Designing a minibinder for a bacterial ChrR-like cupin domain

The binder covers a proline-rich loop and a largely hydrophobic strand on its target, a bacterial ChrR-like cupin domain-containing protein, with a few charged residues around them. All structures and binding outcomes here are computed, and none has been tested experimentally.

Target sequence: MCPSGVARNLIWPGLFLVAGGVVSAQTARTGVRIVTPSDIQWVPVPGYPSGYTRMMLEGKADEPGAHTYRVRIPAGFRVEPHTHPADERITVLQGPWYLGLGESFDTSRLKALPTGSFVIIPAGTPHFNSTENEAIVQVHGVGVVSITFVSTKRERH

Starting sequence of the 74-residue binder: MDIEDYELAVIMAEAIGLEASLEETDDGLYLILVTDDGQEFIAKLIEEDDEYLIFKASLNDEVNIITFKKKEEE

Modelled complex:
Amino acid sequence: MCPSGVARNLIWPGLFLVAGGVVSAQTARTGVRIVTPSDIQWVPVPGYPSGYTRMMLEGKADEPGAHTYRVRIPAGFRVEPHTHPADERITVLQGPWYLGLGESFDTSRLKALPTGSFVIIPAGTPHFNSTENEAIVQVHGVGVVSITFVSTKRERH
Amino acid sequence: MDIEDYELAVIMAEAIGLEASLEETDDGLYLILVTDDGQEFIAKLIEEDDEYLIFKASLNDEVNIITFKKKEEE
């Protein structure tokens, strides 16, 4: 009688259900993507001051096409007046997030947008924003993700 | 590159809390951006026309497209 030798080949193939977090690179346009808050991996946004972090949920920042990303903005942060080349569809996930319209940063023009707010900022619209406490916004749009700072007046010398 | 356009890009980067310097290389024009906690980003000039300078800032696999409007002196 042979002793039962149990071959414990518990190696699972790598093809399973999406395990949560960032959707794996094999997903297609019709694939299901699920990202929970604990799956977010915040990384620095190149060219922004310290603490301004982002995770791309859909698309790549430097490519055309649909994109979705979340930004975590530190307390007391300020983004100077700027525009975008594409419409921004912004959902406030953790507010308040302060938004003002115009080419000059003016605190009297800031509107507090609480958690759950939704804003569409059309392409080319000058705006500025700030935080008092940490905020999180989600942005959806189509096109390259870019920022165009409005020229500030400089004295000639 | 016009020195006044460089000055504007540096001034705008500094206005948002970054140290900035320009570096011209055989491979092109770069802005070197440094945060207040010492993080360095390299931003390559990828496009330029009469109105805009367009830089691509990178860190590892992350990118950010930053555009500066050129001086409107005429």
């Amino acid at each position: 009688m042979c002793p039962s030798g149990v071959a414990r080949n518990l190696i699972w193939p790598g093809l399973f259900l999406v395990a949560g977090g960032v959707v794996s690179a094999q997903t297609a346009r019709t694939g299901v993507r699920i990202v929970t808050p604990s799956d977010i991996q915040w990384v620095p946004v190149p060219g922004y001051p310290s603490g301004y972090t982002r995770m791309m949920l859909e698309g790549k920042a430097d490519e055309p096409g649909a994109h979705t990303y979340r930004v975590r903005i530190p307390a007391g942060f300020r983004v100077e007046p700027h525009t975008h080349p594409a419409d921004e569809r912004i959902t406030v996930l953790q507010g308040p997030w302060y938004l003002g319209l115009g080419e000059s940063f003016d605190t009297s023009r800031l509107k507090a947008l609480p958690t759950g707010s939704f804003v569409i900022i059309p392409a080319g619209t000058p705006h500025f924003n700030s935080t008092e406490n940490e905020a999180i916004v989600q942005v959806h749009g189509v096109g390259v993700v870019s920022i165009t700072f409005v020229s500030t007046k400089r004295e000639r010398h | 590159m016009d020195i006044e356009d460089y000055e504007l890009a540096v001034i705008m980067a500094e206005a948002i809390g970054l140290e900035a310097s320009l570096e011209e290389t055989d491979d092109g024009l770069y802005l070197i951006l440094v945060t207040d906690d010492g993080q360095e980003f390299i931003a390559k000039l990828i496009e330029e026309d009469d109105e805009y300078l367009i830089f691509k800032a990178s860190l590892n696999d992350e990118v950010n497209i930053i555009t500066f409007k050129k001086k409107e002196e005429e």

The target loop runs from Val43 to Ser50, and the strand from Ser146 to Phe149. The binder pairs its fifth strand with that strand through backbone hydrogen bonds, while its helix lies against target Phe149. Each variant is built on the current lead, initially the starting design, and compared with it. Substitutions always refer to the binder.

We begin with Leu33Ile, Ala57Ser and Ile66Pro. Leu33 grazes target Gly47, Ala57 rests on Pro46, and Ile66 contacts Gly47, Ile147 and Phe149. Predicted binding deteriorates sharply, and no reliable complex emerges. Proline is the likeliest cause, since it lacks an amide hydrogen and can distort the pairing strand, but it is not tested alone.

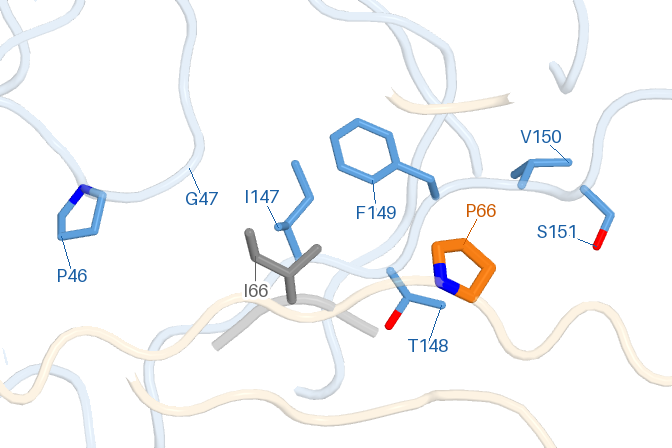
Ile66Pro overlaid on the earlier pose near target Ile147 and Phe149, with the old side chain gray, the new one orange and target residues blue. In every panel, a dashed line is a polar contact in that particular model; the text follows the consensus of the predictions, so the two can differ.

The next variant combines Met12Ile, Ala15Lys and Leu59Tyr. Met12 lies against target Phe149, Ser151 and Thr152, Ala15 just reaches Glu80, and Leu59 touches Pro44. Computed binding is tighter, making this the current lead. Ile12 holds no steady contact, but Lys15 meets target Phe149 and hydrogen-bonds to the Val150 backbone, while Tyr59 rests on Pro46. Aromatic rings stack well against proline, which may contribute.

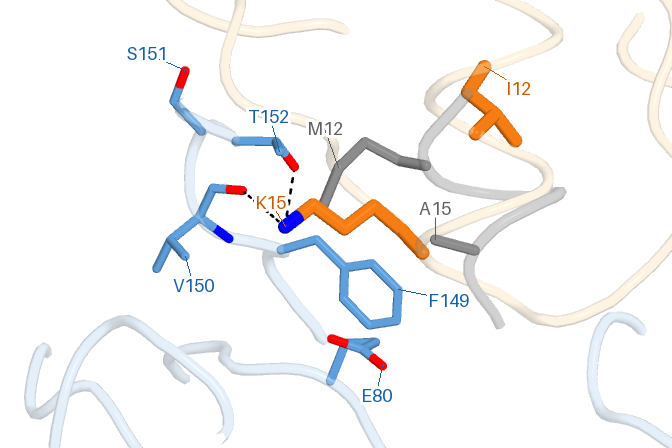
Ala15Lys and Met12Ile beside target Glu80, Phe149 and Val150.

Now consider Ile16Met with Asn64Gln. Ile16 touches target Phe149, while Asn64 contacts Val45, Pro46 and Tyr48 and hydrogen-bonds to the Pro46 backbone. The pair is predicted to be beneficial and is carried forward. Met16 spans target Tyr48, Pro49, Glu80 and Phe149, and Gln64 keeps its packing but now bonds to Arg54. Extra reach may help at either position. Binder Lys15 shifts from its previous partners to target Glu80, and Ile12 settles on Phe149.

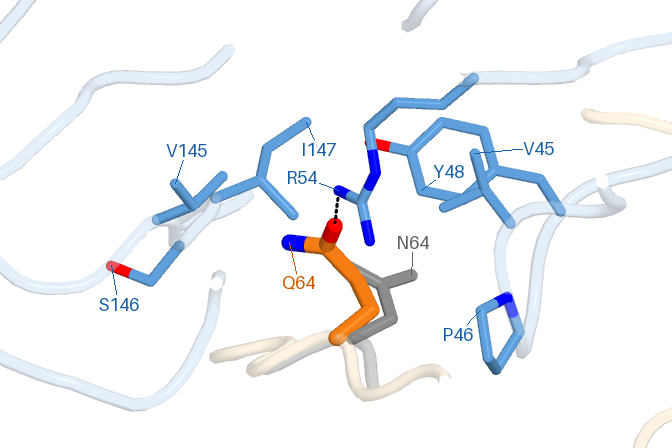
Asn64Gln among target Val45, Pro46, Tyr48 and Arg54.

Ala57Val, Gln64Asn and Ile65Tyr follow. Ala57 sits on target Pro46, Gln64 links the loop to Arg54, and Ile65 touches Val144 and Ser146. Modelled recognition is about equal to that of the current lead, which stays. Val57 keeps the contact with target Pro46, Asn64 bonds to its backbone again, and Tyr65 loses its packing but retains the backbone pairing with Ile147. At position 65, the backbone may matter more than the side chain.

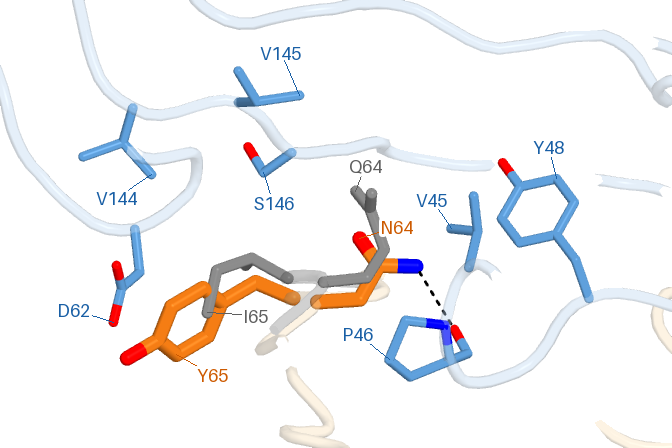
Gln64Asn and Ile65Tyr near target Pro46, Val144 and Ser146.

Ile12Gln is paired with Ala57Val. Ile12 contacts target Glu80 and Phe149, and Ala57 touches Pro46. This variant is expected to bind about as tightly as the current lead and is not kept. Gln12 only brushes target Phe149 through Thr152, while Val57 stays on Pro46, suggesting that close packing at position 12 is dispensable.

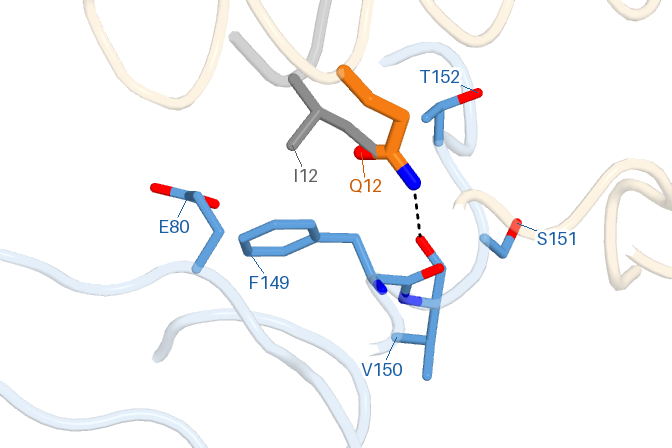
Ile12Gln beside target Glu80 and Phe149 through Thr152.

Take Lys15Gln, Ile66Val and Lys69Arg. Lys15 touches target Glu80, Ile66 contacts Gly47, Ile147 and Phe149, and Lys69 pairs with the Phe149 backbone. Predicted binding deteriorates. Arg69 adds a salt bridge to target Glu103 and a hydrogen bond to the Val150 backbone, but Val66 no longer reaches Gly47, and Gln15 meets Glu80 without a positive charge. Those losses may outweigh the new polar contacts.

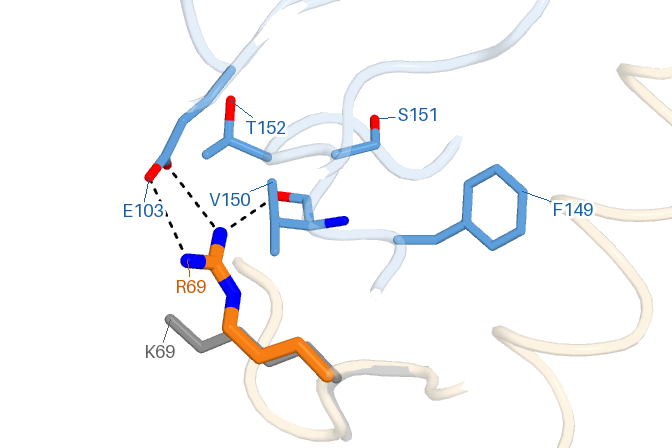
Lys69Arg with target Glu103, Phe149 and Val150.

Asp36Lys comes with Ala57Val. Asp36 hydrogen-bonds to target Ser50, and Ala57 lies on Pro46. Computed binding is essentially unaltered, so the current lead stands. Lys36 finds no lasting partner, and Val57 again covers target Pro46. The Ser50 bond seems to contribute little, perhaps because water competes for it.

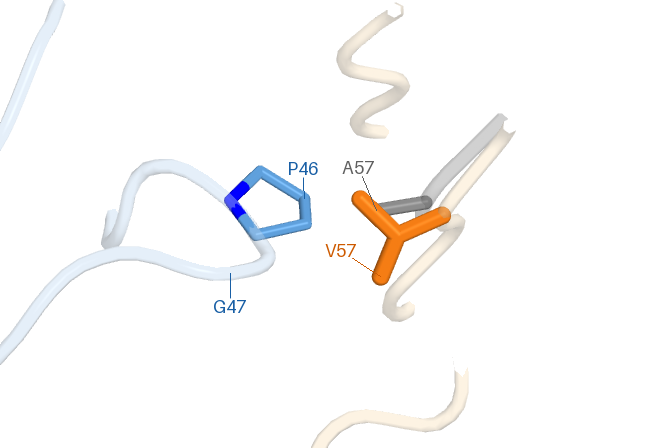
Ala57Val against target Pro46 and Gly47.

Next come Ile12Ala, Lys15His and Leu18Met. Ile12 touches target Glu80 and Phe149, Lys15 touches Glu80, and Leu18 rests on Pro49. The combination is predicted to be strongly detrimental. Ala12 keeps only target Phe149, His15 stays on Glu80, and Met18 spreads across Gly47, Tyr48 and Pro49. The contacts do not explain so large a drop, although losing the lysine's charge may play a part.

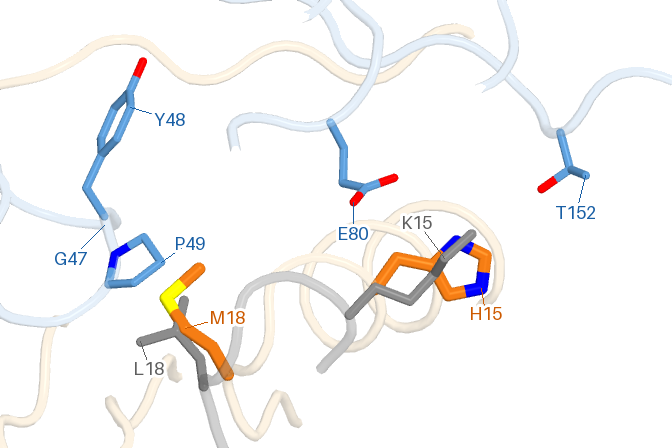
Leu18Met and Lys15His near target Gly47, Tyr48, Pro49 and Glu80.

Leu18Phe, Leu33Glu and Phe41Gln all face the target loop, where Leu18 touches Pro49, Leu33 touches Gly47, and Phe41 covers Pro46 and Gly47. Modelled recognition is far poorer than in the current lead. Phe18 contacts more of the loop, but Glu33 scarcely reaches it, and Gln41 trades packing for a hydrogen bond to the target Gly47 backbone. Polar side chains probably suit this hydrophobic cradle badly.

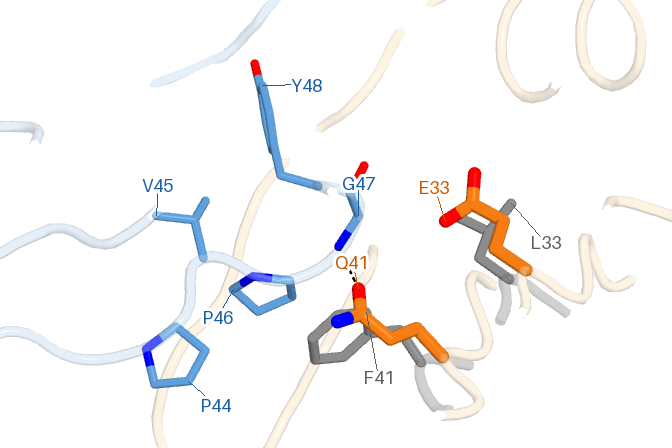
Phe41Gln and Leu33Glu facing target Pro46 and Gly47.

Asp37Gln and Ala57Trp replace a hydrogen-bond partner of target Ser50 and a small residue on Pro46. This variant is expected to bind much less tightly. Both contacts survive, but the binder's Met16, Glu62 and Gln64 each lose part of their hold on the target loop. Since valine is tolerated at position 57, tryptophan may simply be too bulky.

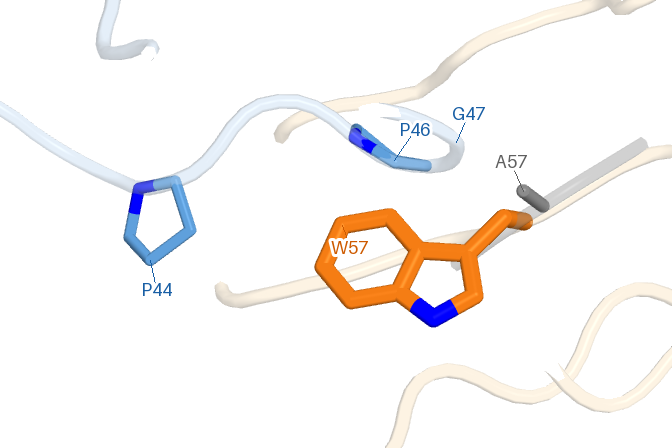
Ala57Trp beside target Pro44, Pro46 and Gly47.

Ile11Glu, Lys71Phe and Glu74Asn alter residues with no steady target contact. Predicted binding improves, and this becomes the current lead. Glu11 still has no partner and Asn74 grazes target Lys153, but Phe71 lies against Arg154 and Arg156. An aromatic ring suits arginine better than a like-charged lysine does, so Phe71 is a plausible, though unproven, source of the gain.

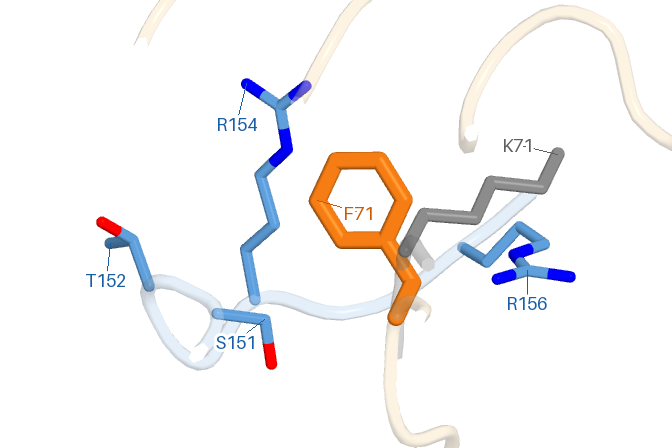
Lys71Phe next to target Arg154 and Arg156.

Ala20Pro, Asp49Thr and Glu51Lys likewise change residues without a stable target contact. Computed binding is about the same, and they are not adopted. None of the new side chains engages the target, which probably explains the tolerance.

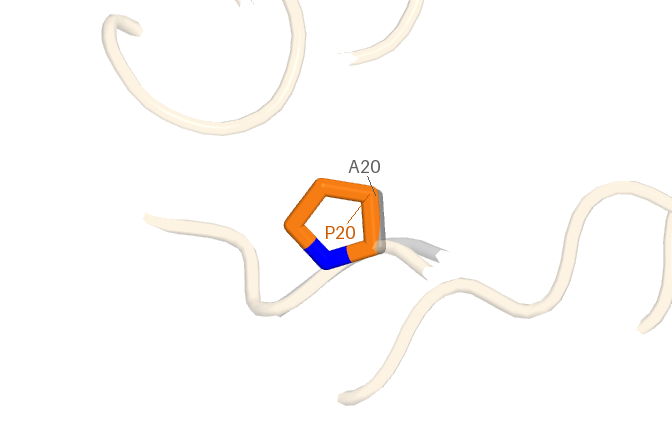
Ala20Pro, with no target residue near enough to show.

In Leu8Met with Glu72Lys, the original leucine rests on target Ser151 and the glutamate just reaches Arg154. The pair is predicted to be neutral and is left behind. Met8 preserves its contact, while Lys72 has no steady partner, so the glutamate's faint contact appears unimportant.

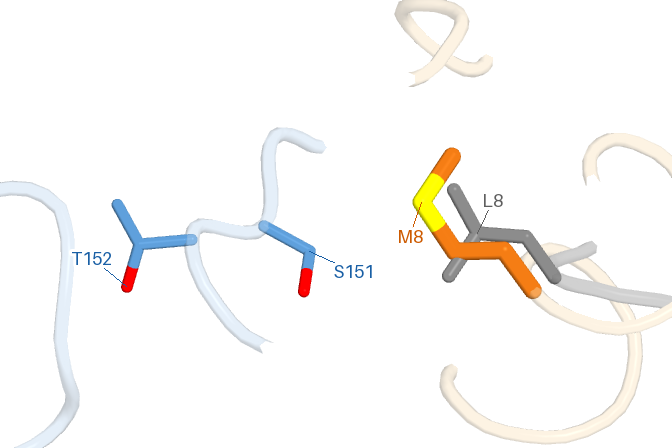
Leu8Met near target Ser151 and Thr152.

Now take Ile12Leu, Glu62Tyr and Gln64Tyr. Ile12 touches target Phe149, while the binder's Glu62 and Gln64 both pack against the loop and engage Arg54, by a salt bridge and a hydrogen bond respectively. Modelled recognition is far poorer than in the current lead, with no trustworthy pose. The tyrosines probably crowd the loop and disrupt the pairing with target Arg54.

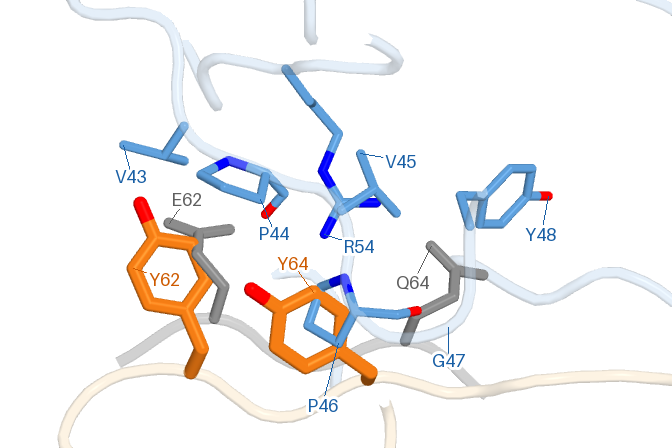
Gln64Tyr and Glu62Tyr overlaid on the earlier pose near target Pro46, Tyr48 and Arg54.

Asp5Asn, Leu18Phe and Lys56Trp are combined. Asp5 forms a salt bridge with target Arg156, Leu18 touches Pro49, and Lys56 forms a salt bridge with Asp62. This variant is expected to bind far less tightly. Asn5 loses its partner, Trp56 only hydrogen-bonds to target Asp62, and Phe18 moves to Gly47. The binder's helix also loses contacts with target Tyr48, Glu80 and Phe149, so both lost charges and a shifted fit may be responsible.

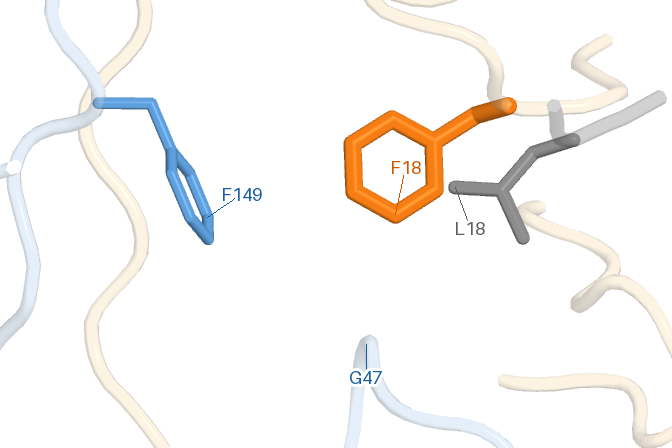
Leu18Phe near target Gly47 and Phe149, with the old binder overlaid on the new pose.

Glu11Lys joins Leu18Phe and Phe41His. Glu11 has no steady partner, Leu18 touches target Pro49, and Phe41 covers Pro46 and Gly47. Predicted binding deteriorates. Lys11 remains free, Phe18 spreads over target Gly47 to Pro49, and His41 keeps Pro46 while bonding to the Gly47 backbone. Binder Leu33 loses its hold on the loop. Again, a more polar residue at 41 or a larger one at 18 may spoil the fit.

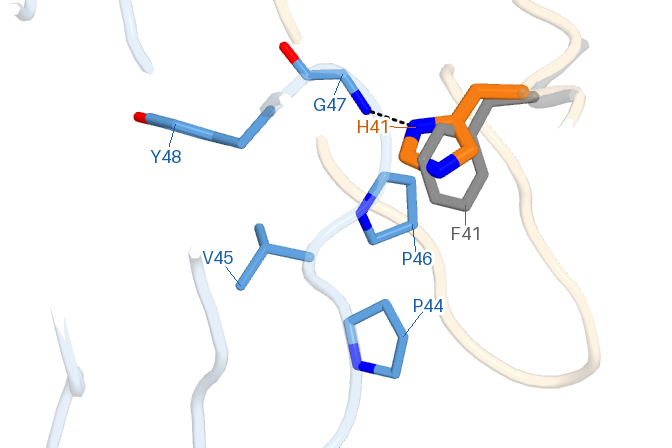
Phe41His against target Pro46 and Gly47.

Asp2Asn and Ser58Thr change residues that only graze target Arg156 and Pro46, respectively. Computed binding is effectively unaltered, and the current lead stays. Asn2 has no steady contact and Thr58 still skims target Pro46, consistent with marginal roles for both.

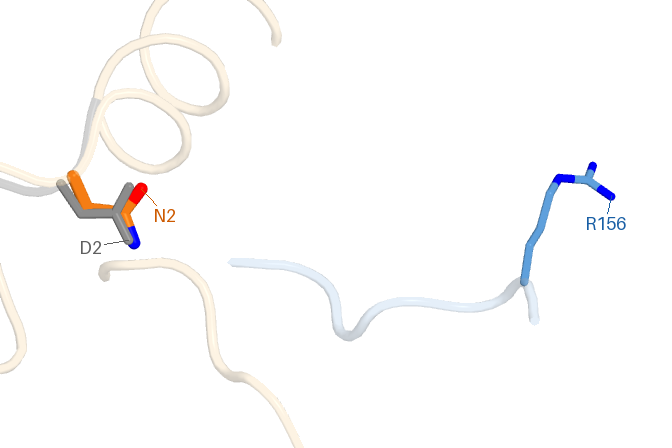
Asp2Asn near target Arg156.

The best design carries Ile11Glu, Met12Ile, Ala15Lys, Ile16Met, Leu59Tyr, Asn64Gln, Lys71Phe and Glu74Asn. It is predicted to bind far better than the starting design, with a confidently modelled interface.

Its sequence is: MDIEDYELAVEIAEKMGLEASLEETDDGLYLILVTDDGQEFIAKLIEEDDEYLIFKASYNDEVQIITFKKFEEN

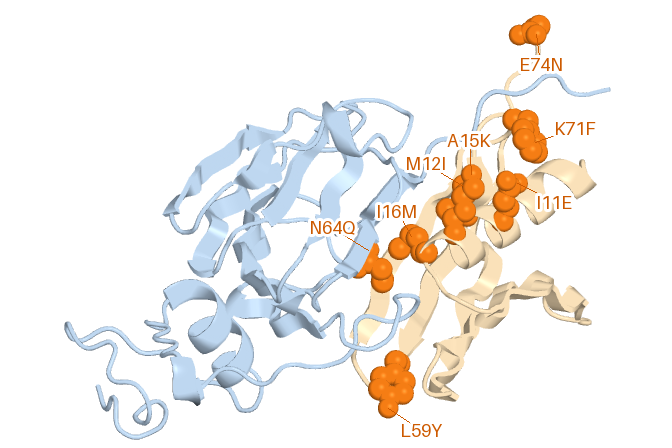
The final complex, with the target pale blue, the binder pale orange and side chains that differ from the start as orange spheres.

The predictions favor a binder whose strand, at positions 65 to 69, pairs with the backbone of target Ile147 and Phe149, with isoleucine at 66. The target loop around Pro46 is best met by the binder's hydrophobic Leu18, Leu33, Phe41 and Tyr59, with alanine or valine at 57, while Met16 bridges that loop and target Phe149.

Around this core, the favored arrangement places binder Glu62 and an amide at 64 near target Arg54, Lys15 beside target Glu80, and Lys56 opposite target Asp62. Target Arg156 is met by the binder's acidic Glu4 and Asp5, and by Phe71, which also covers Arg154.

The predictions argue against proline in the pairing strand, large aromatics at 57, 62 or 64, polar residues at 33 or 41, and replacing Leu18 with methionine or phenylalanine. Because substitutions always come in groups, these preferences are inferences, and added contacts alone do not guarantee better predicted binding.